The target is an ester cyclase from Aliamphritea, and the binder is a nanobody of 113 residues. The site spans helical stretches of the target and the loops beside them, with a mix of polar, acidic and hydrophobic side chains. Every structure and every change in binding described here comes from a computer model that judges predicted interfaces, not from measurement.

Target sequence: MFLTKQFNKSATLLTTTAAAMILSTNALALSVEEGGAIVKPFYDFLSNPTDTRQADKARQSFHSDWQSFYDNSGSKNLDQTIETLSGIGQLIPDLNWEIKDIKIAGDTVIVRGEATGTPAGDFFGVAHSGNSFKIMSIDMHTVEDGKVKTSYHIEDWATAMRQLSQAK

Starting nanobody: DVQLVESGGGLVQPGGSLRLSCAASESISRFLVLAWYRQGPGEQRELVAVISNRGRTFYADSVKGRFTISRDNAKNMVYLLMSNLRPEDTAVYYCNRKAKEPWGQGTQVTVSS

This is the structural model for those sequences.
């Protein structure tokens, strides 16, 4: 079985000497537009993490057995992730998570994001001050059958802690 | 048209206890998360306690071990049991499901000898 790539089509011509039937069905690589559409509901939820309707829309982007890997040994499933993020939404009422760039590597959607927020209490051991953070994130979402199956992600919380700790 | 109405505040002496209540006009089982906030005179509103729809809780360090948040989905109620109250707990207490407007009128807690 073959999948034809979108830039190359092969036509098979039969001749009296030899016929190589090239049945090429392109495996269409995940496009930036497709990858973005798959993951966007999650970033909408990240910017409104107490909103039940946004959470429900975000769930549709993920396989039911999705795993989110936030370090080398730990992961959360979908329910745990939504629960954690809803709590963060109470702590950071103005949390906003903007998609800054999307790259595609095969079936993996790579998102560079920017998270901003002003915690309404202590955060990562840093006392409540009214200071805000602005940090970079990188997420890698691997897609199977149009839904995210696994994600690996890093957020620059070390920079957030420094920004939140500065004297006002 | 969801309304959250706070009650149960009052004047207490240091070391005393109060139970605050938050009554919802519709089922709270549909909310991902509910929280109590407080705002003292001239202060920023700050997060006090959070409870998820799965029952997990989070507390501000200043109240940890003294306050307990709970929810009763059958009664559409959220509670904040406050123990060993201190003068610095004096504030208007608010519950909220979105961490944003609209805020209720809140309930005043005053801890004074």

Residues are numbered sequentially along each chain, without an antibody numbering scheme. Each variant is made from the running best and compared with it.

## Gly55Gln

Gly55, in the binder's CDR2 loop, only grazes the target's Glu83. With glutamine here, predicted binding is much weaker. The new side chain finds no lasting contact, so the interface does not explain the loss. The loop may need a backbone shape that glycine adopts more easily.

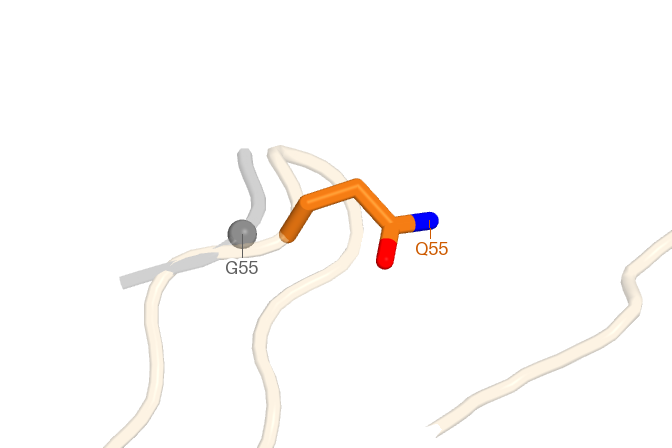
Gly55Gln, with no target residue near enough to draw; in the close-ups, old side chains are gray, new ones orange and target residues blue. These views use one predicted model apiece and draw its polar contacts as dashes; a bond that most other predictions lack is treated as absent in the text.

## Lys98Glu

Lys98, in the binder's CDR3, makes a backbone hydrogen bond to the target's Thr50. Reversing its charge is strongly disfavored by the calculation. The model cannot place this variant reliably, so any reason is tentative, but glutamate may be unwelcome near the target's acidic Asp51.

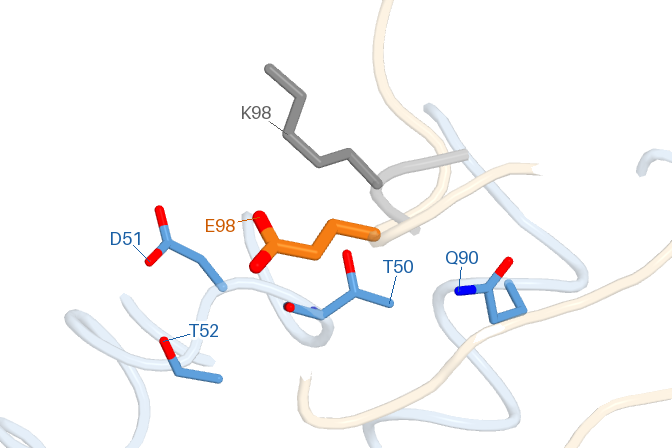
Lys98Glu, with the target's Thr50, Asp51, Thr52 and Gln90.

## Leu32Ser

The binder's Leu32, in CDR1, nestles against the target's Phe45, Thr50, Ile82 and Ser86. The serine variant is far less likely to bind, by the model, and has no dependable docked position. A small polar side chain probably leaves this partly hydrophobic patch uncovered.

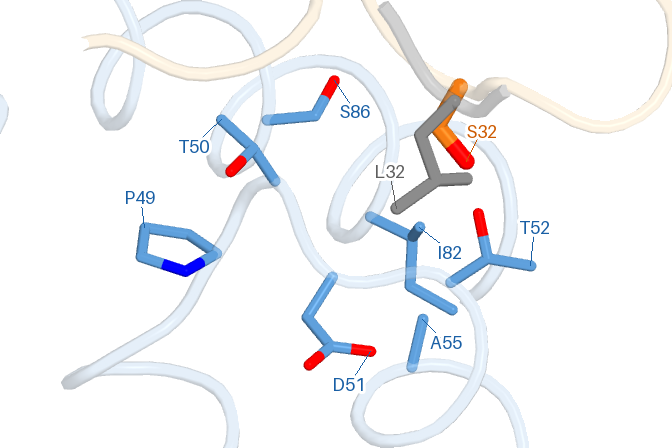
Leu32Ser laid onto the earlier design's pose, with target residues including Thr50, Ala55, Ile82 and Ser86.

## Arg97Tyr

Arg97, in CDR3, meets the target's Gln90 through a backbone hydrogen bond. Tyrosine comes out ahead in the prediction and joins the running best. The bond to Gln90 persists, and the binder's Leu32 now also reaches the target's Ala55. With no new target contact of its own, the aromatic ring may help indirectly, by settling the neighboring loops.

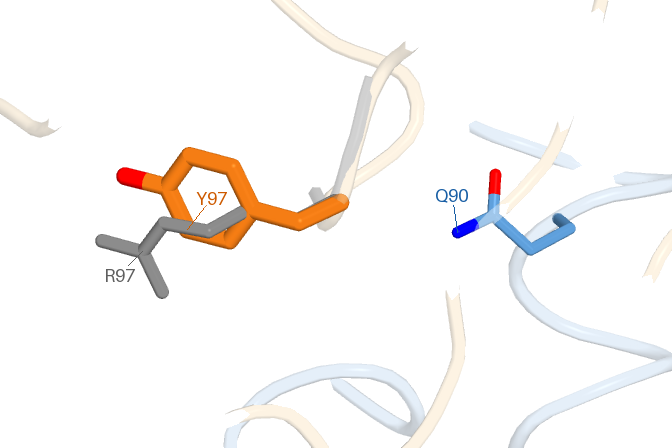
Arg97Tyr, with the target's Gln90.

## Arg56Ile

In the running best, Arg56 of CDR2 lies against the target's Glu83, with which it formed a salt bridge in the starting design. Isoleucine underperforms in silico. It still touches Glu83, but a hydrocarbon side chain offers nothing to a carboxylate, so the missing positive charge is the likely cost.

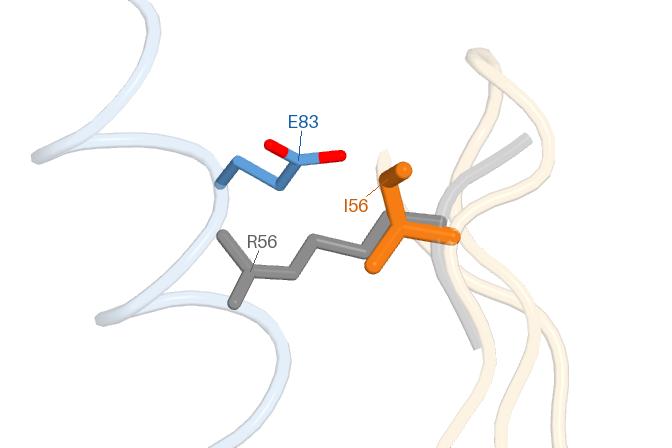
Arg56Ile, with the target's Glu83.

## Leu32Met

The binder's Leu32 now contacts the target's Phe45, Thr50, Thr52, Ala55, Ile82 and Ser86, with a backbone hydrogen bond to Thr52. Methionine makes predicted binding much weaker. It touches Thr50, Asp51, Ala55 and Ser86 but loses Phe45, Ile82 and Thr52, while the binder's Val33 slips off Thr50. Since serine also fares poorly, the patch seems to need leucine's branched shape as well as its hydrophobicity.

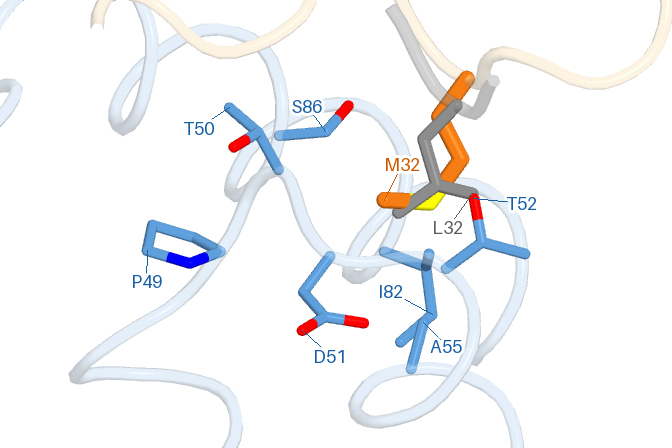
Leu32Met, with target residues including Thr50, Asp51, Ala55, Ile82 and Ser86.

## Ala35Ser

Ala35, in CDR1, rests its methyl group on the target's Gln90. Serine falls far behind in the prediction. It keeps that contact and even adds a hydrogen bond to Gln90, but the binder's Leu32 loses the target's Ala55. A hydroxyl in this close fit may cost more in lost water and shifted packing than its bond returns.

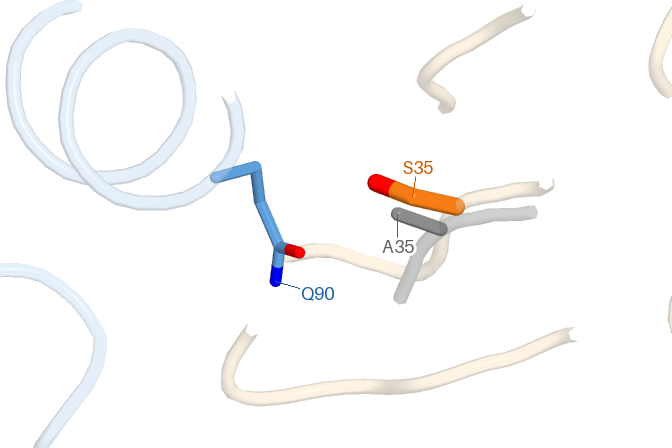
Ala35Ser, with the target's Gln90.

## Ser52Phe

Ser52, in CDR2, touches the target's Glu83 and hydrogen bonds to it. Phenylalanine is favored by the calculation and is carried forward. The ring gives up the hydrogen bond but lies across the target's Glu83 and Gly87, and the binder's Arg56 regains its salt bridge to Glu83. Meanwhile, the binder's Val50 loses its packing with Gln90, and Arg54 its packing with Glu83. Glycine leaves a helix surface exposed, and covering it with a flat ring plausibly outweighs these losses.

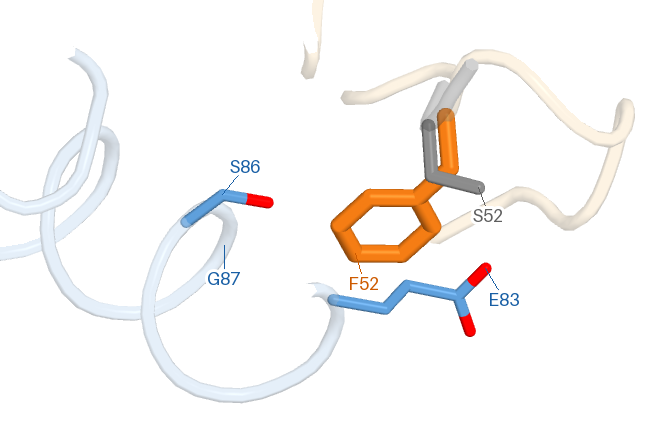
Ser52Phe, with the target's Glu83, Ser86 and Gly87.

## Arg54Ser

Arg54 of CDR2 began with salt bridges to the target's Asp79 and Glu83, but now merely brushes them. With serine, predicted binding is stronger, and this variant becomes the running best. Ser54 hydrogen bonds to Glu83. A short, well-placed donor appears to be worth more than a long, flexible arginine that no longer engages its partners.

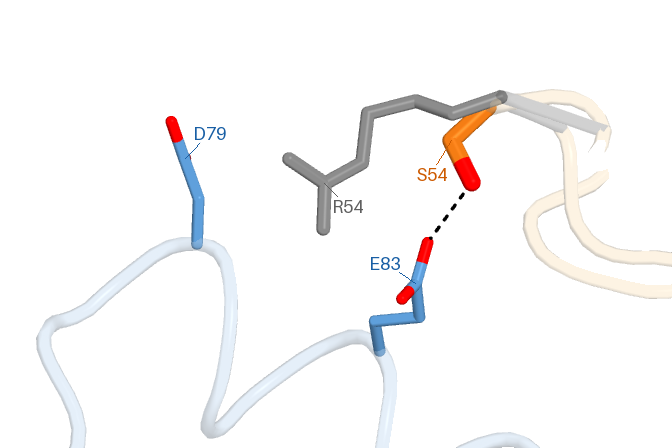
Arg54Ser, with the target's Asp79 and Glu83.

## Ala35Gln

The binder's Ala35 still sits against the target's Gln90. Glutamine in its place underperforms badly in silico. The model finds no convincing arrangement for the complex, perhaps because a long polar side chain cannot fit where a methyl group does.

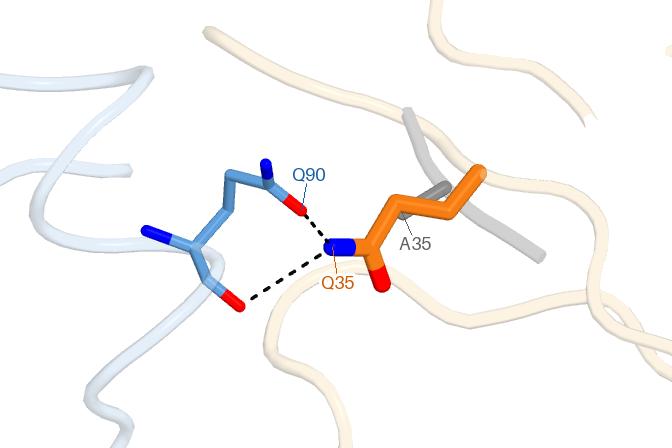
Ala35Gln, with the target's Gln90.

## Val33Ser

Val33, in CDR1, leans on the target's Thr50, Ser86 and Gln90. The serine variant is more likely to bind, by the model, and takes over as the running best. Ser33 trades that packing for a hydrogen bond to Gln90, and the binder's Val50 returns to Gln90 too. All of valine's partners here are polar, so a small hydroxyl probably suits them better and may let Gln90 settle closer.

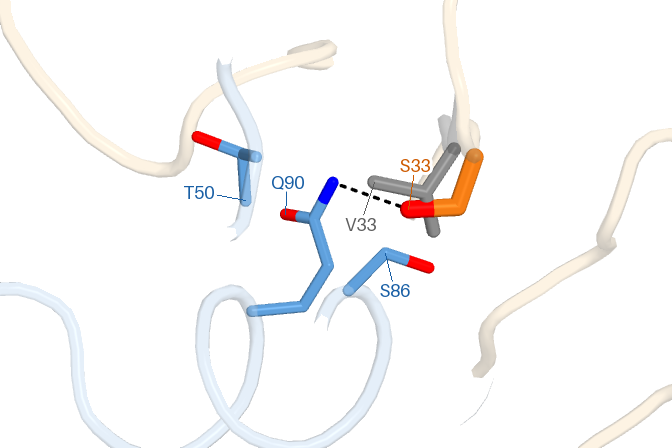
Val33Ser, with the target's Thr50, Ser86 and Gln90.

## Ser33Tyr

The binder's Ser33 holds the target's Gln90 by a hydrogen bond. Tyrosine is heavily disfavored by the calculation, and no trustworthy pose emerges. It also carries a hydroxyl, but at the far end of a bulky ring, which is probably too large for a space that accepts valine or serine.

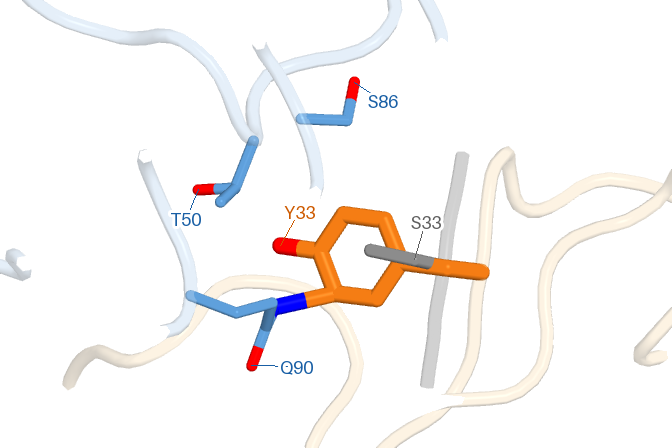
Ser33Tyr, with the target's Thr50, Ser86 and Gln90.

## Ala99Asp

Ala99, in CDR3, fits against the target's Gln90 and Pro93. Aspartate comes out far behind in the prediction. It keeps only Pro93, and the interface shifts: the binder's Tyr97 and Lys100 lose hydrogen bonds to Gln90 and Asn48, respectively, and Leu32 leaves Ala55.

The binder's Arg30 and Leu32 gain backbone-to-backbone bonds with the target's Thr52 and Thr50, but Arg30 also approaches the like-charged Arg53 of the target. A carboxylate seems ill suited to the nonpolar ring of Pro93 and may push CDR3 out of place.

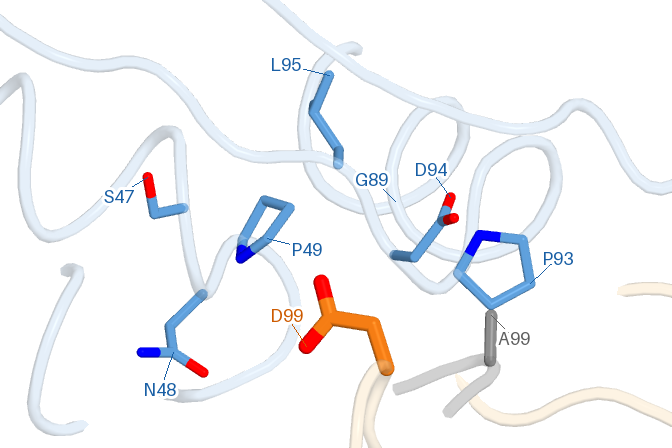
Ala99Asp, with the old binder laid onto the new pose and target residues including Asn48, Gly89, Pro93 and Asp94.

## Phe31Trp

Phe31, in CDR1, makes only glancing contact with the target's Thr52. Tryptophan leaves predicted binding essentially unchanged, and the running best keeps phenylalanine. The larger ring is just as marginal to the interface, which suggests that the extra surface has nothing to cover.

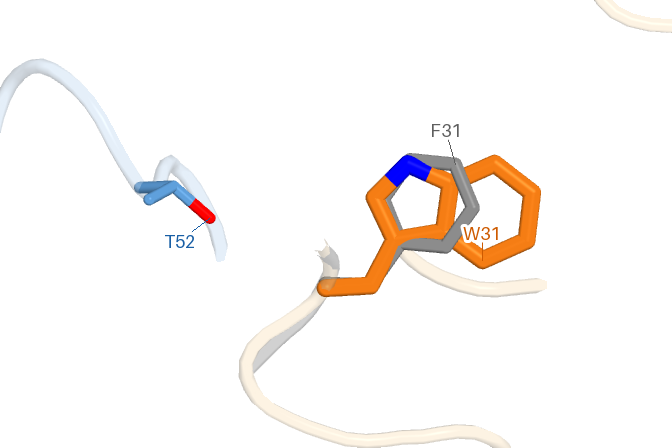
Phe31Trp, with the target's Thr52.

## Ala35Gln alongside Ser33

Glutamine again replaces the binder's Ala35, which contacts the target's Gln90, this time with serine at position 33. Predicted binding is much weaker. Gln35 does lie against Gln90, but the binder's Tyr37 loses a hydrogen bond to that residue and picks up contact with the target's Ala120, while Ala99 comes off Pro93. As with serine at position 35, a larger, more polar side chain appears to unsettle contacts elsewhere.

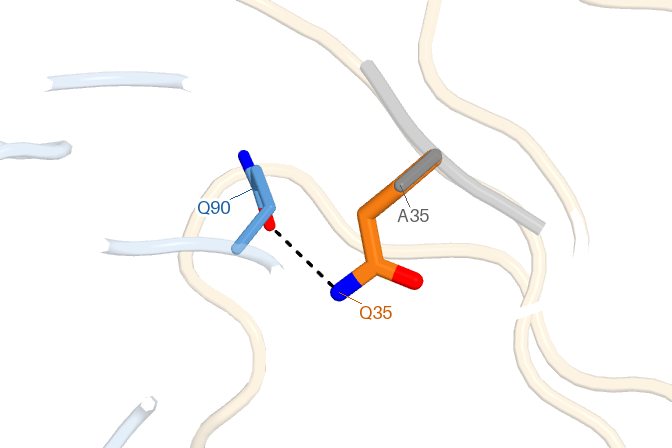
Ala35Gln in the design carrying Ser33, with the target's Gln90.

## Arg56Lys

The binder's Arg56 both rests against the target's Glu83 and forms a salt bridge with it. Lysine performs about equally in silico, so arginine stays. Lys56 keeps the salt bridge without the packing. Taken with the isoleucine result, this suggests that charge matters more here than exact shape.

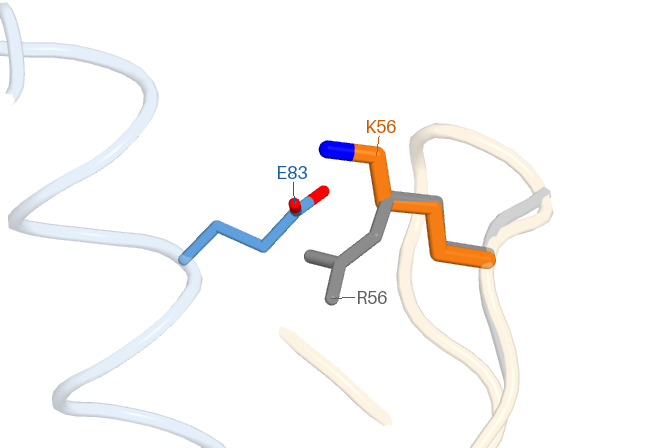
Arg56Lys, with the target's Glu83.

## The resulting design

The best design overall carries Val33Ser/Ser52Phe/Arg54Ser/Arg97Tyr. Its predicted binding is much stronger than that of the starting nanobody, and the model is confident in its interface.

Final nanobody: DVQLVESGGGLVQPGGSLRLSCAASESISRFLSLAWYRQGPGEQRELVAVIFNSGRTFYADSVKGRFTISRDNAKNMVYLLMSNLRPEDTAVYYCNYKAKEPWGQGTQVTVSS

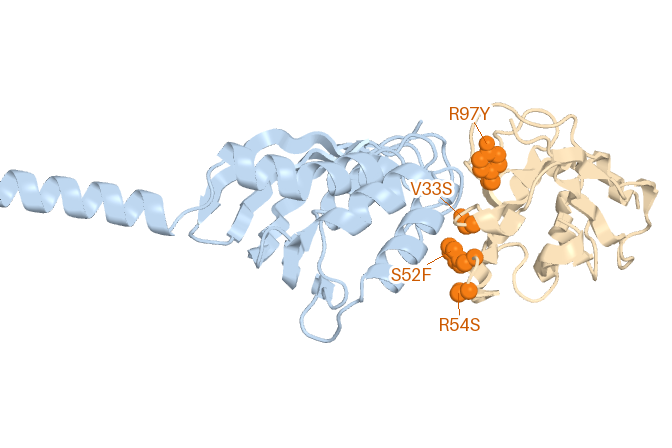
The whole final complex, with the target pale blue, the binder pale orange and the side chains that differ from the start as orange spheres.

## What this target wants

The predictions favor a close fit around the target's Gln90. The binder's Ser33, Tyr37 and Tyr97 hydrogen bond to it, the last through the backbone, while Ala35, Leu47, Val50 and Ala99 enclose it. Serine is preferred at position 33, alanine at 35 and 99, and tyrosine over arginine at 97. Beside this cluster, the target's patch around Phe45 and Ile82 favors the branched, hydrophobic leucine at binder position 32.

Around the target's Glu83, the model prefers a division of labor in CDR2: an aromatic ring at 52 that also covers Gly87, a short hydrogen bond donor at 54, and a positive charge at 56, from either arginine or lysine.

By these predictions, a binder should avoid a bulky ring at 33, polar or larger side chains at 35, serine or methionine at 32, and acids at 98 and 99. Gly55 is best left in place, although it hardly meets the target.